User: The target is a bacterial DUF6891 domain-containing protein.

Target sequence: MAEALDELREFIAFRVREGFESAHEIVESAHDWACGHYERDDLLPQVKRFTAEALAAHRAEQVGWGPTTDCDRLDEAFAALDARGIVARQDFSCCNTCGFTEIWDEVEAAERRGPVEGYVFYHLQCTERAIETGQLLMAYGCVEDDPAAFQRVGHTIVAELRRVGLDASWGGTEGHPIVVEGLVWRRRRP

Starting minibinder: SIKKIIRKIMKFLVKIHKLILKYFKKFMPPKEYNELKDLAQEILDKIMQKLEKILKKIKKKKKK

Folding the sequences together gives this model.
């Protein structure tokens, strides 16, 4: 008989679908969330069971996916950008404010290995929105304080996303995010 | 340099922001936690906006 913990099941299923956390990480974060949400500290067994169930359901679902998903295309684009000196991070940080601060550690580390032109990331709330709406918003920037370099970074990011088959666009200025539309979130889990 | 110090301050503020939220998430009722989270985010955003303005005003020094 199922318990009346539908919100916990939904939370866990969503974390499984995102595909960035291990089973252990999902159990830890879901238990922390459940303790606060239900004001209970006895839900760890339910969290573990629901996580195992959600993972099994996800594995069954992914059998029917095609050979290449939009998440595979995101991975390819981000790897290509990173390889060409645009530091690229997925599901990075919790919000734009924290992400714009934290990305500088990534830039500095990458500069030890070669020239860096800029960066691009989307944070965990962007991941959630992309799953819910198919729209992924990305934050980006240029290392140099140079309008021409900024334009090159923005156009390079859009071009790489389009090259891998994603519907990417950009309003052309700092005030506009880079946006992927029509994204179908299917991330394979081992 | 002054830019380096400001960036260190910004990283420290992000770290403290995350620690405070992580700590209180475990011990506060959801309604009170969400109110704290929203307030803390608003404060962080305002501080970081001011620090970013300061960074943009500081001229870049050339290194040999």
């Amino acid at each position: 008989m199922a318990e009346a913990l539908d919100e916990l099941r939904e939370f866990i299923a969503f974390r499984v679908r995102e595909g960035f956390e291990s089973a252990h990480e999902i159990v830890e974060s879901a238990h922390d969330w459940a303790c606060g949400h239900y004001e209970r500290d006895d839900l760890l067994p339910q969290v573990k069971r629901f996580t195992a169930e959600a993972l099994a359901a996800h594995r069954a679902e992914q059998v029917g996916w095609g050979p290449t998903t939009d998440c595979d295309r995101l991975d390819e684009a981000f790897a290509a950008l990173d390889a060409r000196g645009i530091v690229a991070r997925q599901d990075f940080s919790c919000c734009n404010t924290c992400g714009f601060t934290e990305i500088w550690d990534e830039v500095e580390a990458a500069e030890r290995r070669g020239p860096v032109e800029g960066y691009v990331f989307y944070h965990l709330q962007c991941t959630e929105r992309a799953i819910e709406t198919g729209q992924l918003l990305m934050a980006y920037g240029c290392v140099e304080d140079d309008p021409a370099a900024f334009q090159r970074v923005g156009h390079t990011i859009v071009a790489e996303l389009r090259r891998v088959g994603l519907d990417a666009s950009w309003g052309g200025t700092e005030g506009h995010p880079i946006v992927v539309e029509g994204l179908v979130w299917r991330r394979r889990r081992p | 340099s002054i830019k380096k110090i400001i960036r260190k301050i910004m990283k420290f503020l992000v770290k403290i922001h995350k620690l405070i939220l992580k700590y209180f998430k475990k011990f506060m009722p959801p309604k009170e936690y969400n109110e704290l989270k929203d307030l803390a985010q608003e404060i962080l955003d305002k501080i970081m906006q001011k620090l970013e303005k300061i960074l943009k005003k500081i001229k870049k020094k050339k290194k040999k």

Advisor: Every structure and binding outcome here is computed rather than measured.

User: How does Q41K affect the binder's binding strength?

Advisor: Predicted binding strength decreases. Gln41, on the binder's second helix, only grazes the target's Cys95 and Thr97. Lysine rests against Cys95 but no longer reaches Thr97, a shift that does not clearly explain the loss. The starting design remains the parent sequence.

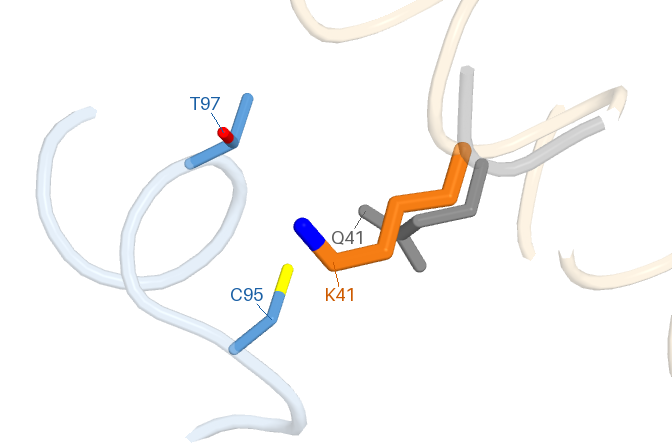
Q41K near the target's Cys95 and Thr97, with the old side chain gray, the new one orange and target residues blue. These views use one predicted model apiece and draw its polar contacts as dashes; the text counts only contacts that most of the models share.

User: Would the M10F variant bind better or worse than the parent sequence?

Advisor: Worse, by prediction, so the change is dropped. Met10, on the binder's first helix, lightly touches target Thr101. Phenylalanine leaves the modelled placement uncertain, perhaps because its rigid ring fits poorly where a flexible chain sits.

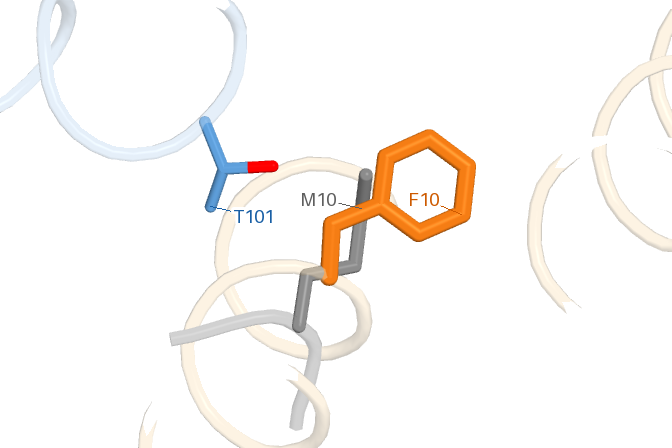
M10F beside the target's Thr101.

User: After Q41F, does the binder bind more or less avidly?

Advisor: Less avidly, the predictions suggest. Glutamine's light contacts with target Cys95 and Thr97 give way to a complex that cannot be modelled reliably. Since lysine also loses, this spot may prefer a neutral, polar side chain. Gln41 stays.

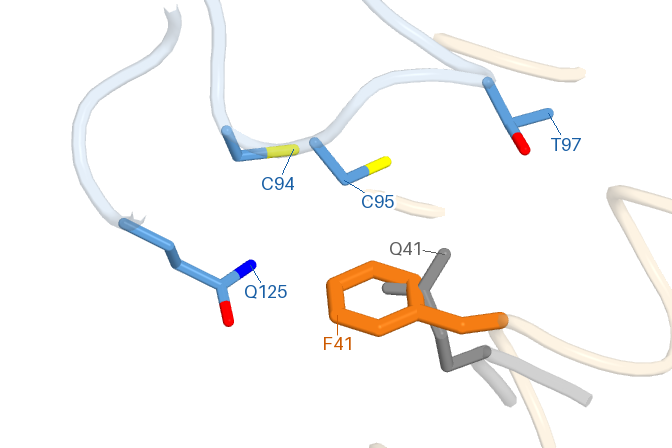
Q41F with the target's Cys94, Cys95, Thr97 and Gln125.

User: What is the effect of R7Q with L44K?

Advisor: Negative, and strongly so in the prediction. The binder's Arg7 lies against target Trp104, and its Leu44 against target Thr97. The variant has no dependable placement. Disturbing both packing contacts could explain this, but their shares cannot be separated. Neither change is kept.

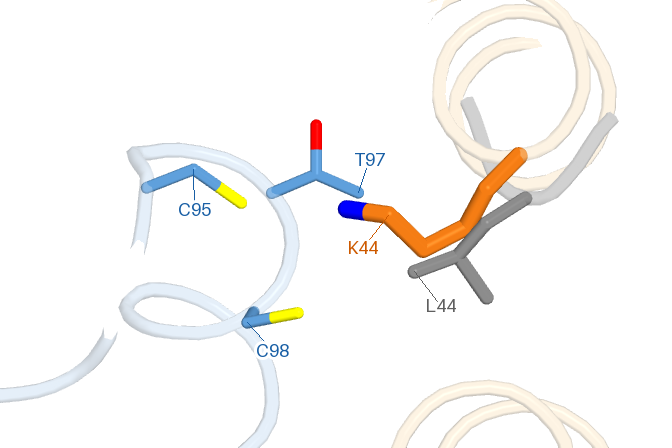
L44K near the target's Cys95, Thr97 and Cys98.

User: What impact do I16Q and M48I have together?

Advisor: Computed binding strength increases, and both enter the parent sequence. Binder position 16 has no lasting target contact before or after, while Ile48 sits against target Thr97 as methionine does. The branched, less flexible isoleucine may fit better, but this trial isolates neither change.

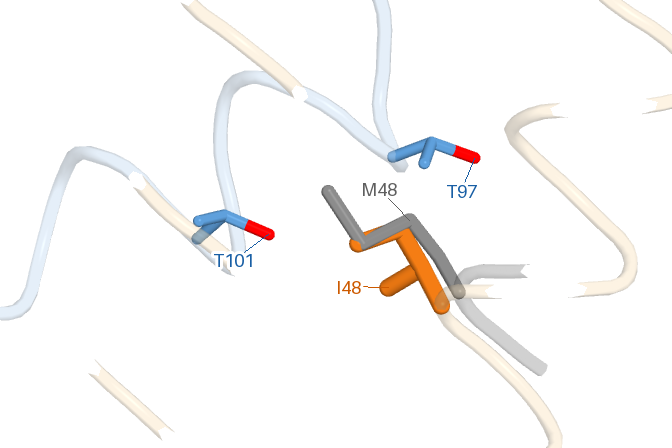
M48I beside the target's Thr97 and Thr101.

User: Would a variant with P30K and K57I bind better or worse?

Advisor: It is predicted to bind worse, so both are discarded. Binder Pro30 brushes target Gly36 and Glu39, whereas Lys30 hydrogen-bonds to target His37. Binder position 57 makes no stable contact either way. The contacts do not explain the decline.

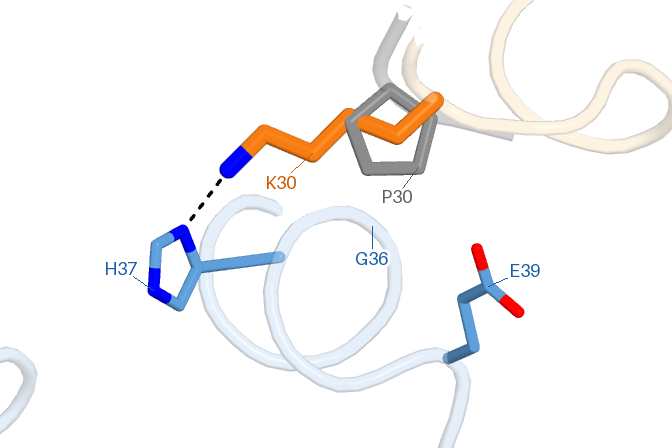
P30K with the target's Gly36, His37 and Glu39.

User: Is binding more or less avid after K11F?

Advisor: Apparently neither; modelled binding is about the same. Binder Lys11 lies against target Asp105 and forms a salt bridge with it. Phenylalanine gives up the bridge but touches the target's Thr101, Glu102 and Asp105, so broader packing may offset the lost charge pair. The parent sequence stands.

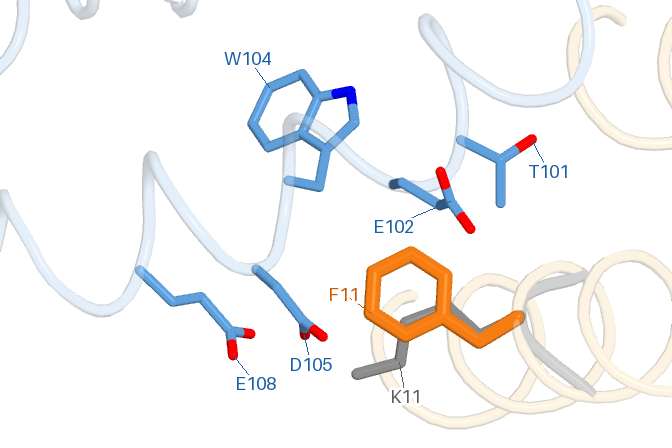
K11F among the target's Thr101, Glu102, Trp104, Asp105 and Glu108.

User: What is the effect of K18E plus P30R, in brief?

Advisor: Strongly negative, as computed. Binder Lys18 rests on target Cys98 and pairs with target Glu102. Glutamate instead puts a negative charge beside Glu102. Binder Arg30 leans on target His37, replacing proline's faint contacts. Charge repulsion is a likely cause, though P30R may contribute. Both are dropped.

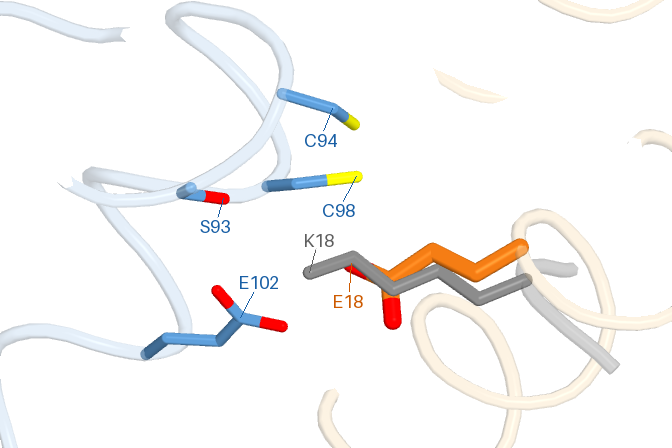
K18E near the target's Ser93, Cys94, Cys98 and Glu102.

User: How do K18R and Q41L together affect binding strength?

Advisor: Predicted strength falls sharply, and neither is kept. The changes replace the binder lysine that pairs with target Glu102 and the glutamine beside target Cys95 and Thr97. The resulting pose is too uncertain to assign new contacts.

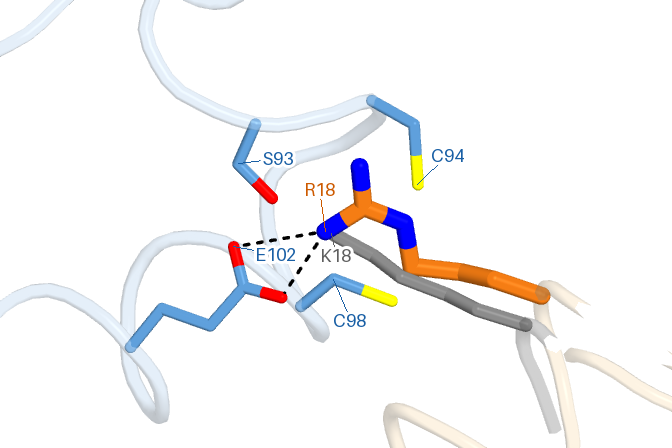
K18R with the target's Ser93, Cys94, Cys98 and Glu102.

User: Would K18R alone bind better or worse than the parent sequence?

Advisor: Worse, in the model, so Lys18 stays. Arginine preserves the salt bridge to target Glu102 but lies against target Cys94 instead of Cys98, suggesting that shape matters alongside charge. The larger loss in the previous trial implies that Q41L adds harm there.

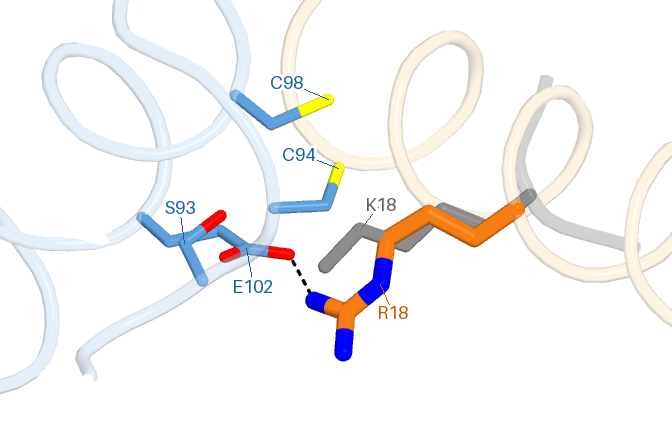
K18R beside the target's Ser93, Cys94, Cys98 and Glu102.

User: After K59S, is binding more or less avid?

Advisor: Neither; expected binding looks unchanged. Lys59, in a binder loop, skims the target's Trp104, Val143 and Asp145, while serine settles against Asp145 alone. These contacts seem to matter little, and the change is not carried forward.

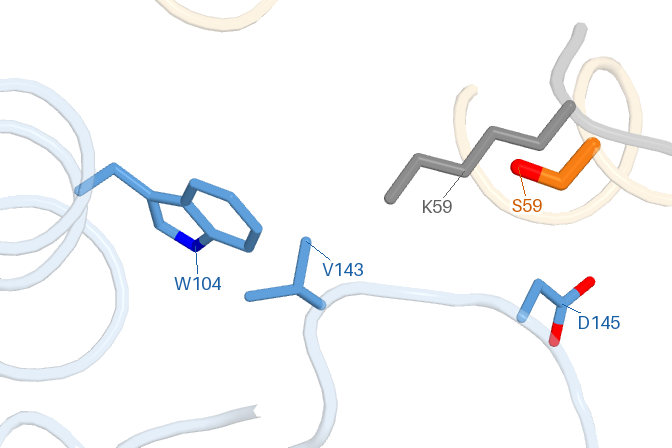
K59S near the target's Trp104, Val143 and Asp145.

User: What does K56L do to binding?

Advisor: Negative is the prediction. Lys56, on the binder's second helix, forms a salt bridge with target Glu174. Uncharged leucine finds no lasting partner, which plausibly explains the loss. Lys56 is retained.

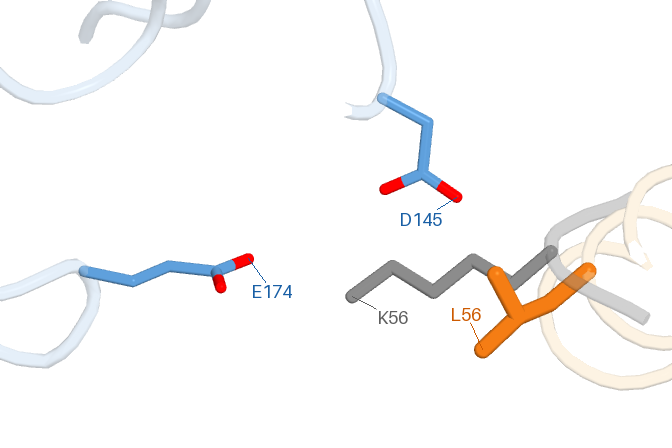
K56L with the target's Asp145 and Glu174.

User: What is the impact of R7K on binding strength?

Advisor: Modelled strength decreases, so Arg7 stays. Lysine keeps the charge but loses the contact with target Trp104, and the bridge from binder Lys56 to target Glu174 also disappears. Arginine's flat guanidinium group probably suits the aromatic ring better.

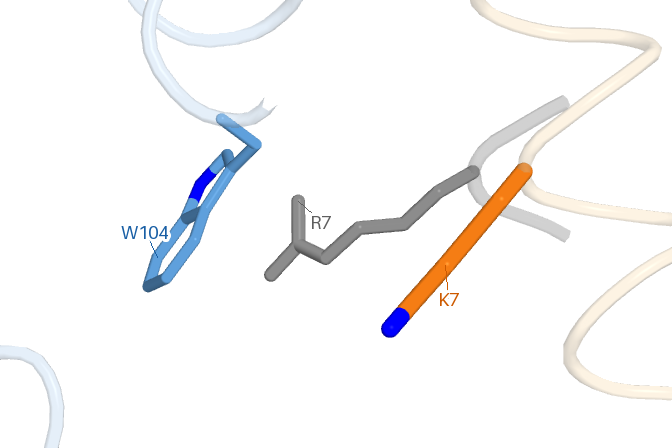
R7K beside the target's Trp104.

User: Would K11I bind better or worse than the parent sequence?

Advisor: Better, by prediction, and it is adopted. Isoleucine gives up lysine's salt bridge to target Asp105 but nestles against both Asp105 and Thr101. Elsewhere, binder Lys8 and Lys15 gain bridges to target Glu108 and Asp105 respectively, and binder Lys18 hydrogen-bonds to target Ser93, although Lys56 loses its bridge. Since phenylalanine only breaks even, a smaller hydrophobic side chain may let the helix seat better.

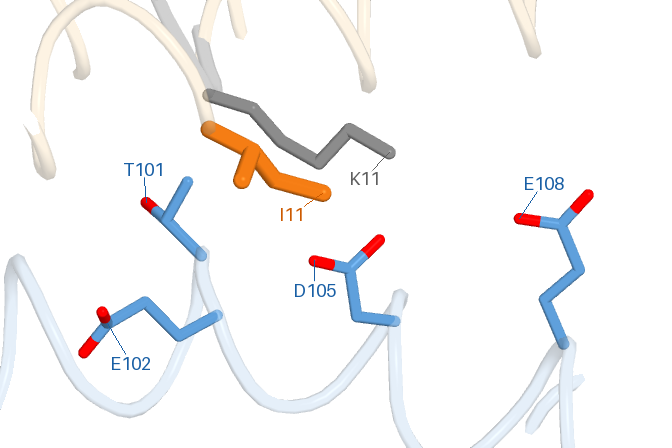
K11I among the target's Thr101, Glu102, Asp105 and Glu108.

User: With L13I and L36F, does the binder bind more or less avidly?

Advisor: More avidly, the model suggests, and both join the parent sequence. Neither binder position touches the target consistently, before or after, so contacts do not explain the gain. Altered packing within the binder is one possibility, and neither change can be credited alone.

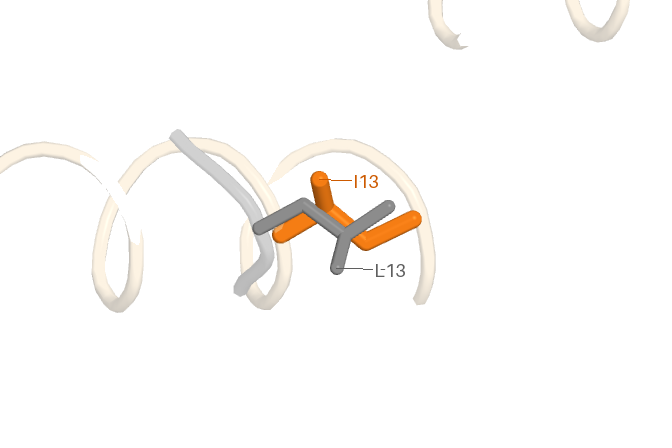
L13I, with no target residue close enough to be drawn.

User: Which design is best overall, and what does this target want?

Advisor: The best carries K11I, L13I, I16Q, L36F and M48I. It is predicted to bind far better than the start, with a confidently modelled interface.

Final sequence: SIKKIIRKIMIFIVKQHKLILKYFKKFMPPKEYNEFKDLAQEILDKIIQKLEKILKKIKKKKKK

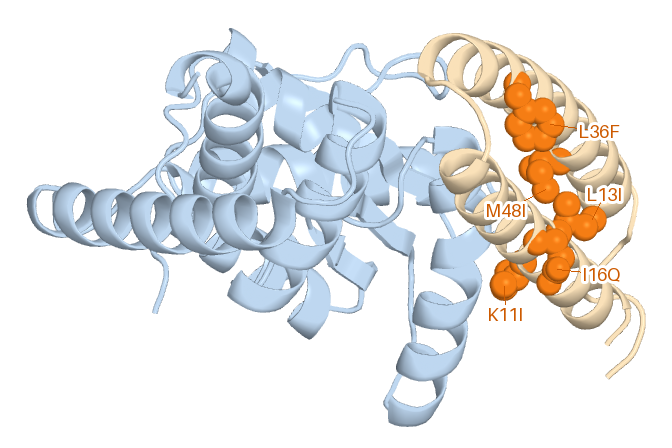
The final complex, with the target pale blue, the binder pale orange and side chains that differ from the start as orange spheres.

The predictions favor a first helix that flanks compact hydrophobic side chains with positive charges. Binder Ile11 and Val14 cover the target surface around Thr101, while binder Lys4, Lys8 and Lys18 pair with the target's acidic Glu108, Asp105 and Glu102. The basic residues are not interchangeable: binder position 7 prefers arginine against target Trp104, and position 18 prefers lysine against target Cys98.

On the binder's second helix, aliphatic Leu44 and Ile48 rest against target Thr97, and Asp45 hydrogen-bonds to it. The predictions also favor keeping the binder's Met10, Gln41 and Lys56, although the Lys56 bridge is absent from the final model. They disfavor phenylalanine at binder positions 10 and 41 and, on the weaker evidence of paired changes, an acid at 18, lysine at 44 or a basic residue replacing Pro30. Positions away from the interface deserve attention too, since changes there can improve predicted binding.